Side-chain swaps in an antibody Fv modelled against a YcfA protein

The target was YcfA from Bacillota, a predicted RNA-binding protein of the HicA-like mRNA interferase family with a dsRBD-like fold. The sequence used may represent one domain of it.

Target sequence: MASIKFGDIVKLLKANGFVRVRVSGSHYQYKKAGHKGTVTVPCHGKDIAIGTLLSIEKQSGLSFRQA

The binder was an antibody Fv, comprising the variable domains of a heavy chain (HC) and a light chain (LC).

Starting design: VH: QVQLPESGPRLVKPSETLSLTCSVSGELVSNSRFRWTWIRQHPGKGLEWIGNIDGSGSTDYSPSLKTRLTISIDTSKNQFYLRLNSATAADTAVYYCAREAAFILSGGNRVYWMDVWGQGTTVTVSS VL: DIVMTQSPLSLPVTPGEPASISCRSSQSLLTPNGLDLLDWYLQKPGQSPQLLIYLASIRASGVPDRFSGSGSGTYFTLKISRVEAEDVGVYYCMQGFKSPYTFGQGTKVEIK

Predicted structure:
């Protein structure tokens, strides 16, 4: 498990201009002007699984710390 | 695994130059994602930021040390260096090197934090 | 220079109990992007500092979830939900907002 939580991901996405455009069940979708595609983030209070974090990085084009 | 051992003389005489090396392994000092930083800790006291350098050689120095301070980088040896001229007893401290990791913001601006630290080396400035 | 002020400077704790350390800055550390440039470090006895929390609230890799950071602007808090013996040491906050980057004075946490 990565040490990063849902709320941390949302903070970093918002810092880069992503905004929430849809909520579908436990998944929040984010878009940014000029960015192709959406970023899907699971909504829960636990640390995010490493596979999910890597998927969010691919979708967003951002790099989150995983040291 | 990234490691940042510090090395250099443990004893420096007043008025001489304090010179330290940070040898980086597990990461290239030229990697543009990172900055390379010197911090010191005086006996029984807290931490003081000295300055940093990036892989292109761009530096930022603490104003209190700037007139005596040089930080440099050698990408071929994967090392960066601290030189502090005209040492005094006030320079006695444990010296740390550290890696600064970044998060890239819209527009290319960066925010940093020190995610990896060296083990520290004690330098005493005394006659 | 931005002055960082920690409280308390000494914090004796009993294992299993919560602990809280505050950090106040003389200027806001909040960027226009909504990030607070405030980090927490722990220096265990005889060791170099290690990163605990960055950007006010994000735990560094390998840091247990009993550690949490909160706050914004000029006031920040580090909490340990249940202190363990391995948590002893000196805790420092640091601002990365404006050069020269500055640390708080440190809070020494020790078992009473």
């Amino acid at each position: 498990m990565a040490s990063i939580k849902f709320g941390d991901i949302v903070k970093l996405l918002k810092a880069n201009g992503f905004v929430r455009v849809r909520v579908s069940g436990s998944h929040y979708q984010y878009k940014k002007a000029g960015h192709k595609g959406t970023v899907t983030v699971p909504c829960h209070g636990k640390d995010i699984a490493i596979g999910t974090l890597l998927s969010i990085e691919k979708q967003s084009g951002l790099s989150f710390r995983q040291a | 695994q990234v490691q940042l051992p510090e090395s250099g003389p443990r004893l420096v005489k007043p008025s001489e130059t304090l010179s330290l090396t940070c040898s980086v392994s597990g990461e290239l000092v030229s990697n543009s994602r990172f900055r390379w930083t010197w911090i010191r800790q005086h006996p029984g006291k807290g931490l003081e930021w000295i300055g940093n350098i990036d892989g292109s050689g761009s530096t930022d120095y603490s104003p209190s040390l700037k007139t005596r301070l040089t930080i440099s980088i050698d990408t071929s040896k994967n090392q960066f260096y601290l030189r502090l001229n005209s040492a005094t007893a006030a320079d006695t401290a444990v010296y740390y090197c550290a890696r600064e990791a970044a998060f890239i913001l819209s527009g290319g601006n960066r925010v940093y934090w020190m995610d990896v630290w060296g083990q520290g080396t004690t330098v005493t400035v005394s006659s | 220079d931005i002055v960082m002020t920690q409280s308390p400077l000494s914090l004796p704790v009993t294992p299993g109990e919560p602990a809280s350390i505050s950090c106040r800055s003389s200027q806001s550390l909040l960027t226009p992007n909504g990030l607070d440039l405030l980090d927490w470090y722990l220096q265990k006895p005889g060791q170099s500092p290690q990163l605990l929390i960055y950007l006010a609230s994000i735990r560094a890799s390998g840091v247990p979830d009993r550690f949490s950071g909160s706050g914004s602007g000029t006031y920040f808090t580090l909490k340990i939900s249940r202190v363990e013996a391995e948590d002893v040491g000196v805790y420092y906050c640091m601002q990365g907002f404006k050069s020269p980057y500055t640390f708080g004075q440190g809070t020494k946490v020790e078992i009473k």

The site centred on a helical face of the target carrying Asp8, Lys11, Leu12, Ala15 and Asn16, flanked by loop residues near both termini. Binder residues are marked HC or LC and numbered sequentially along each chain, without an antibody numbering scheme. All structures and outcomes were computed from models of the interface, and none was measured. Each variant was compared with the working design, the best one up to that point.

1. The variant combining LC Leu35Ile and LC Tyr54Trp was predicted to be strongly detrimental. LC Leu35, in CDR-L1, had rested against target Lys11 and Ala15, whereas framework residue LC Tyr54 had made no consistent contact. The variant could not be placed reliably on the target. Branching nearer the backbone at 35 or a larger ring at 54 may have spoiled the fit, but the two could not be separated. Neither was kept.

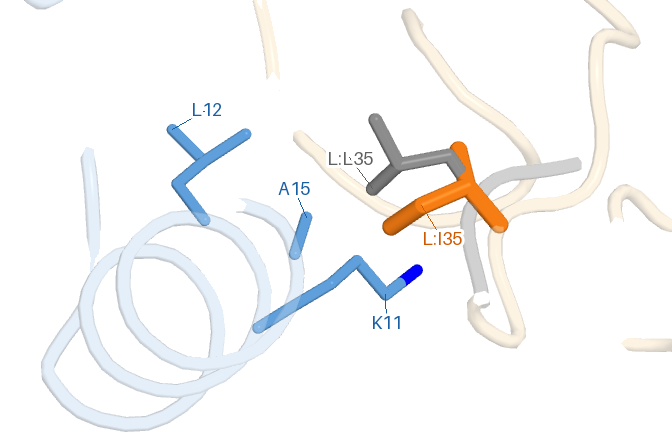
LC Leu35Ile, overlaid on the earlier pose beside target Lys11, Leu12 and Ala15, with the old side chain gray, the new one orange and target residues blue. Only one of the repeated predictions is pictured each time, with dashes for its possible hydrogen bonds; the text follows the consensus of the predictions, so the two can differ.

2. With HC Asp115Asn and LC Ser57Thr, the modelled interaction benefited. In CDR-H3, HC Asp115 had only grazed target Ala67, while the neutral asparagine hydrogen-bonded to the backbone of target Gln66. In CDR-L2, threonine preserved the serine's hydrogen bond to target Lys11. HC Phe103 also gained contact with target Asn16. An amide can donate a hydrogen bond where a carboxylate cannot, which may have helped, although neither swap was tested alone. Both entered the working design.

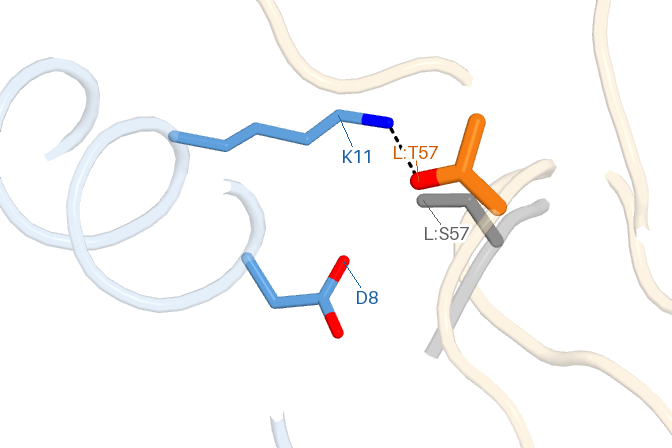
LC Ser57Thr with target Asp8 and Lys11.

3. Should HC Ser106Ala be adopted, the models indicated, the target would be held more tightly. This CDR-H3 serine had formed several hydrogen bonds with target Asn16 and one with target Lys32. Alanine instead packed against Asn16 and made a backbone-to-backbone hydrogen bond with target Ala15. Burying a hydroxyl costs desolvation, so a methyl group that let the main chains pair may have been worth more than the bonds it replaced. The swap was carried forward.

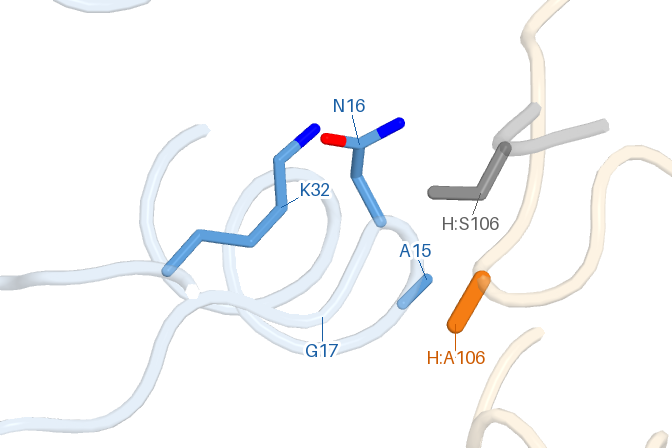
HC Ser106Ala with target Ala15, Asn16, Gly17 and Lys32.

4. With LC Leu35Ala in place, the binder was predicted to fall far short of the working design. The leucine had covered target Lys11, Leu12 and Ala15, and without it no dependable complex emerged. A methyl group presumably could not reach this patch, formed by two nonpolar side chains and the aliphatic stem of a lysine. As a lone swap, this tied the loss directly to LC position 35, and leucine was retained.

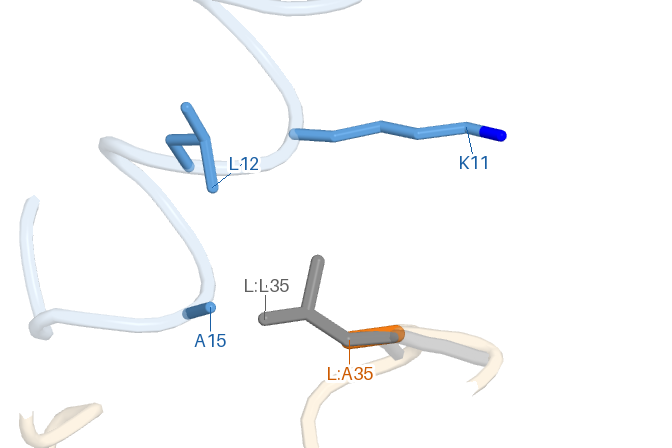
LC Leu35Ala, overlaid on the earlier pose, with target Lys11, Leu12 and Ala15.

5. Once HC Ala101Ser was introduced, the Fv was expected to bind neither more tightly nor more weakly. The CDR-H3 alanine had just brushed target Gln66, and the serine had no lasting contact. The added hydroxyl apparently found no partner on the target, and the swap was set aside.

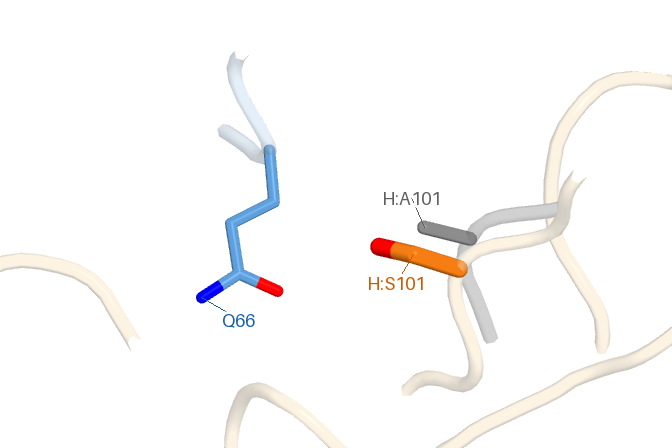
HC Ala101Ser with target Gln66.

6. The HC Ile104Pro variant was computed to be beneficial. Proline kept the isoleucine's backbone hydrogen bond to target Asn16 and added packing against target Leu62. Neighbouring HC Phe103 gained contact with target Phe64, while LC Thr57, by then bonded to target Asp8, returned to Lys11. Because proline restricts the backbone, it may have held CDR-H3 in a shape suited to these hydrophobic residues. The swap joined the working design.

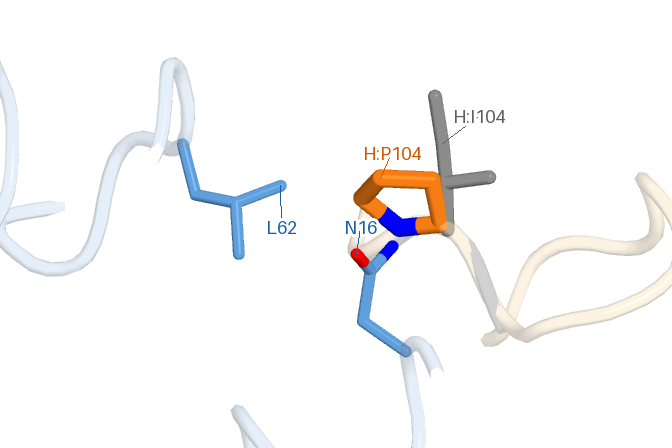
HC Ile104Pro with target Asn16 and Leu62.

7. After HC Asn109Lys, the predicted interaction was essentially unaffected. Although the position lay in CDR-H3, neither side chain engaged the target consistently, so the new positive charge probably had little to attract or repel. Asparagine stayed.

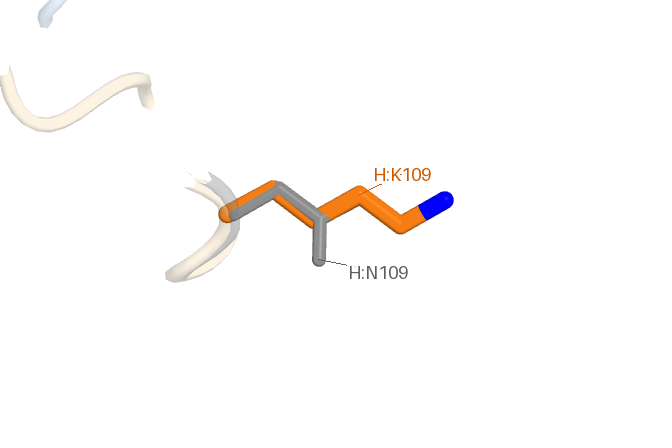
HC Asn109Lys, with no target residue near enough to draw.

8. Were LC Gly96Ser adopted, the target was expected to be held about equally tightly. Neither glycine nor serine made steady contact from this CDR-L3 position. LC Thr57 picked up a hydrogen bond to target Asp8 with no evident benefit, and the working design was unchanged.

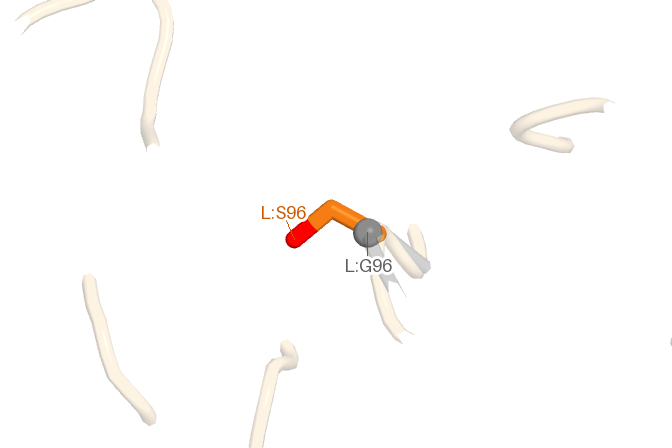
LC Gly96Ser, with no target residue within drawing range.

9. Carrying HC Phe103Lys and LC Asn33Ala, the binder underperformed the working design by a wide predicted margin. HC Phe103 had packed against target Leu12, Asn16, Leu62 and Phe64. LC Asn33, in CDR-L1, had lain against target Ala15 and hydrogen-bonded to its backbone. The variant's position on the target was too uncertain to assign contacts. A charge in a largely hydrophobic pocket and the loss of a hydrogen-bonding amide were both plausible causes. Both swaps were discarded.

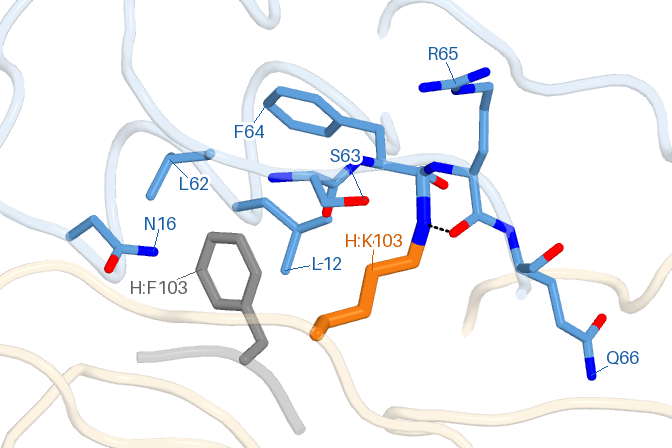
HC Phe103Lys with target residues including Leu12, Asn16, Leu62 and Phe64.

10. Once HC Phe103Leu and LC Leu35Thr were introduced, the Fv became a far weaker binder in the prediction. The original residues had both touched target Leu12, and no credible pose remained without them. Leucine was still hydrophobic but lacked the broad ring, while threonine was shorter and more polar than the residue it replaced. Since shortening LC Leu35 alone had already been damaging, this variant could not show whether HC position 103 tolerated leucine. Neither swap was retained.

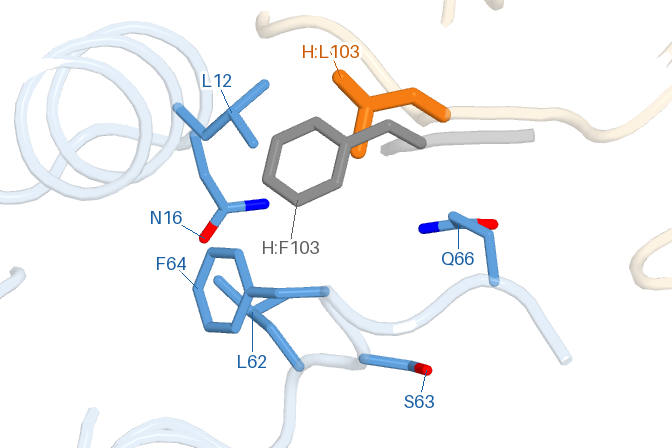
HC Phe103Leu, overlaid on the earlier pose, with target residues including Leu12, Asn16, Leu62 and Phe64.

11. The LC Phe97Tyr variant was predicted to be inconsequential. Neither aromatic residue held a contact with the target from CDR-L3. LC Thr57 exchanged target Lys11 for Asp8, suggesting that its hydroxyl could use either partner at little cost. Phenylalanine was kept.

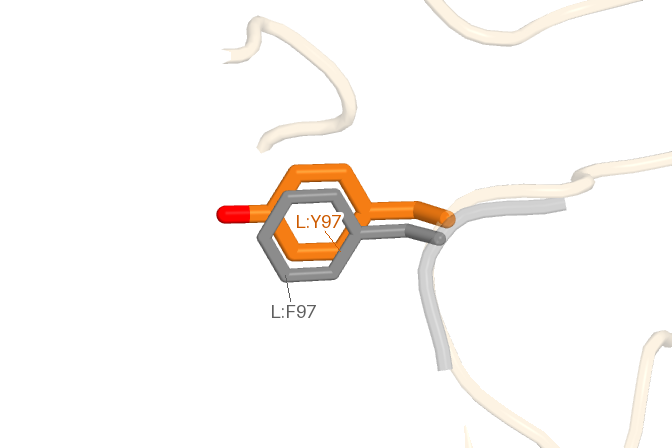
LC Phe97Tyr, with no target residue close enough to show.

12. With LC Leu35Trp and LC Ile58Phe, the modelled interaction suffered severely. LC Leu35 had packed on target Lys11, Leu12 and Ala15, and LC Ile58, in CDR-L2, on target Ile4, Asp8 and Leu12. The doubly aromatic variant had no well-defined binding pose. Either ring may have been too bulky to sit against the helix, and both swaps were dropped.

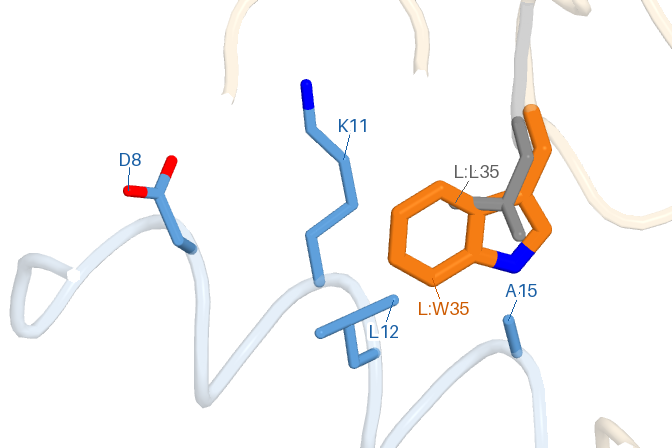
LC Leu35Trp, overlaid on the earlier pose, with target Asp8, Lys11, Leu12 and Ala15.

13. If LC Lys98Gln were adopted, the computed hold on the target would be much the same. This CDR-L3 position had no regular target contact with or without its charge. LC Thr57 again moved from target Lys11 to Asp8, and the swap was not taken up.

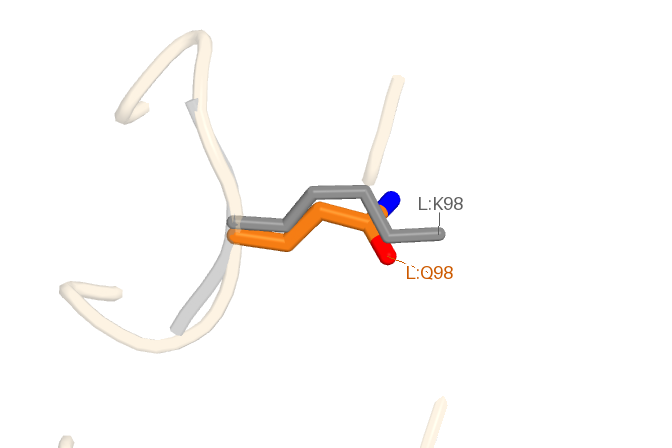
LC Lys98Gln, with no target residue near enough to draw.

14. With LC Thr57Lys in place, the binder was predicted to perform far worse than the working design. Threonine had hydrogen-bonded to target Lys11, whereas the lysine variant could not be positioned with confidence. Although target Asp8 offered a possible salt bridge, the long, positive side chain may have been crowded or repelled by Lys11. Threonine remained.

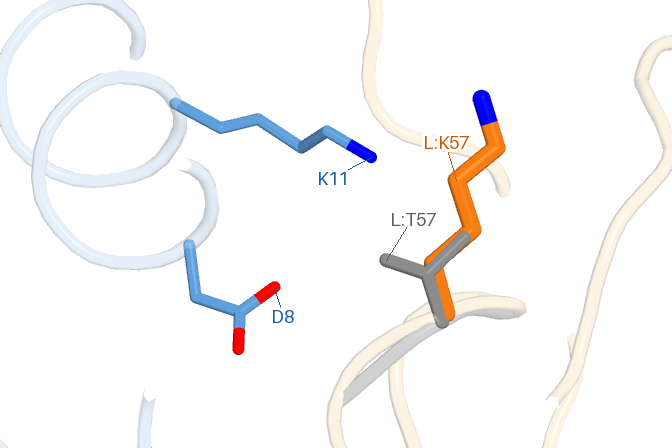
LC Thr57Lys, overlaid on the earlier pose, with target Asp8 and Lys11.

15. Once HC Leu105Ile was introduced, predicted binding was about the same. The CDR-H3 leucine had only skimmed target Ala15 and Asn16. Isoleucine packed against Ala15, but HC Pro104 lost contact with target Leu62 and HC Ala106 lost its packing on Asn16. The gain and losses may have cancelled, and leucine was kept.

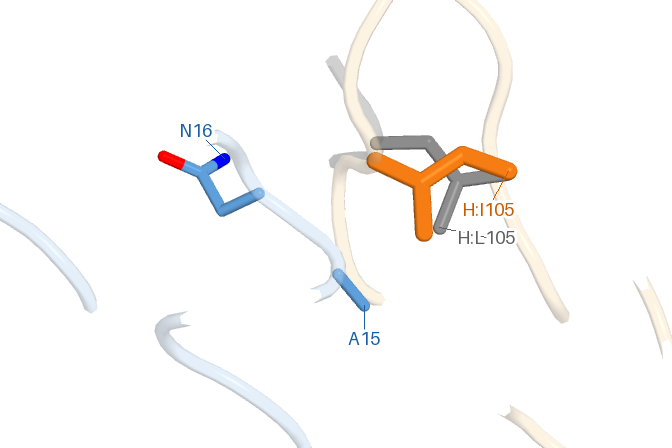
HC Leu105Ile with target Ala15 and Asn16.

The best design overall carried HC Ile104Pro, HC Ser106Ala, HC Asp115Asn and LC Ser57Thr. It was predicted to be far better than the starting design, and its interface was modelled with confidence.

Final design: VH: QVQLPESGPRLVKPSETLSLTCSVSGELVSNSRFRWTWIRQHPGKGLEWIGNIDGSGSTDYSPSLKTRLTISIDTSKNQFYLRLNSATAADTAVYYCAREAAFPLAGGNRVYWMNVWGQGTTVTVSS VL: DIVMTQSPLSLPVTPGEPASISCRSSQSLLTPNGLDLLDWYLQKPGQSPQLLIYLATIRASGVPDRFSGSGSGTYFTLKISRVEAEDVGVYYCMQGFKSPYTFGQGTKVEIK

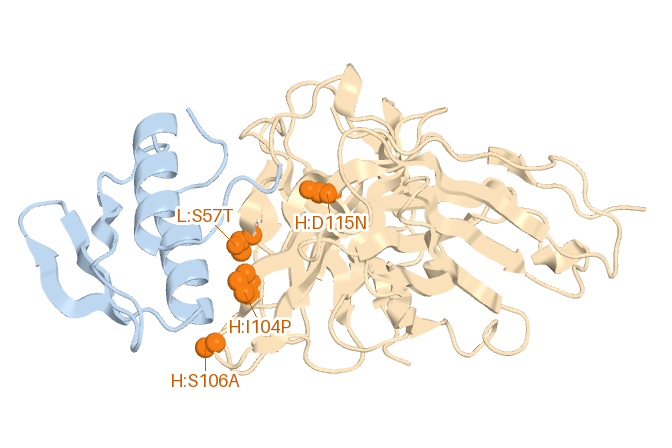
The whole final complex, with the target pale blue, the binder pale orange and side chains differing from the start as orange spheres.

In the final model, HC Arg99 hydrogen-bonded to the backbone of target Ala67 and HC Trp113 packed on target Gln66, while the earlier bond from HC Asn115 was no longer evident. LC Arg59 lay near the like-charged target Lys5, a possible liability that went untested.

Overall, the predictions favored closely fitted nonpolar side chains around target Leu12, supported by hydrogen bonds to Ala15 and Asn16. The best-supported choices were leucine at LC 35, proline at HC 104, alanine at HC 106 and a small hydroxyl-bearing residue at LC 57, near target Asp8 and Lys11. The models also retained an aromatic ring at HC 103, an amide at LC 33 and a branched aliphatic residue at LC 58, although these were only varied alongside other swaps. The neutral amide at HC 115 was likewise favored only as part of a pair. The predictions argued against lysine at LC 57 and against every variant that replaced LC Leu35, while swaps at positions out of contact with the target offered no gain.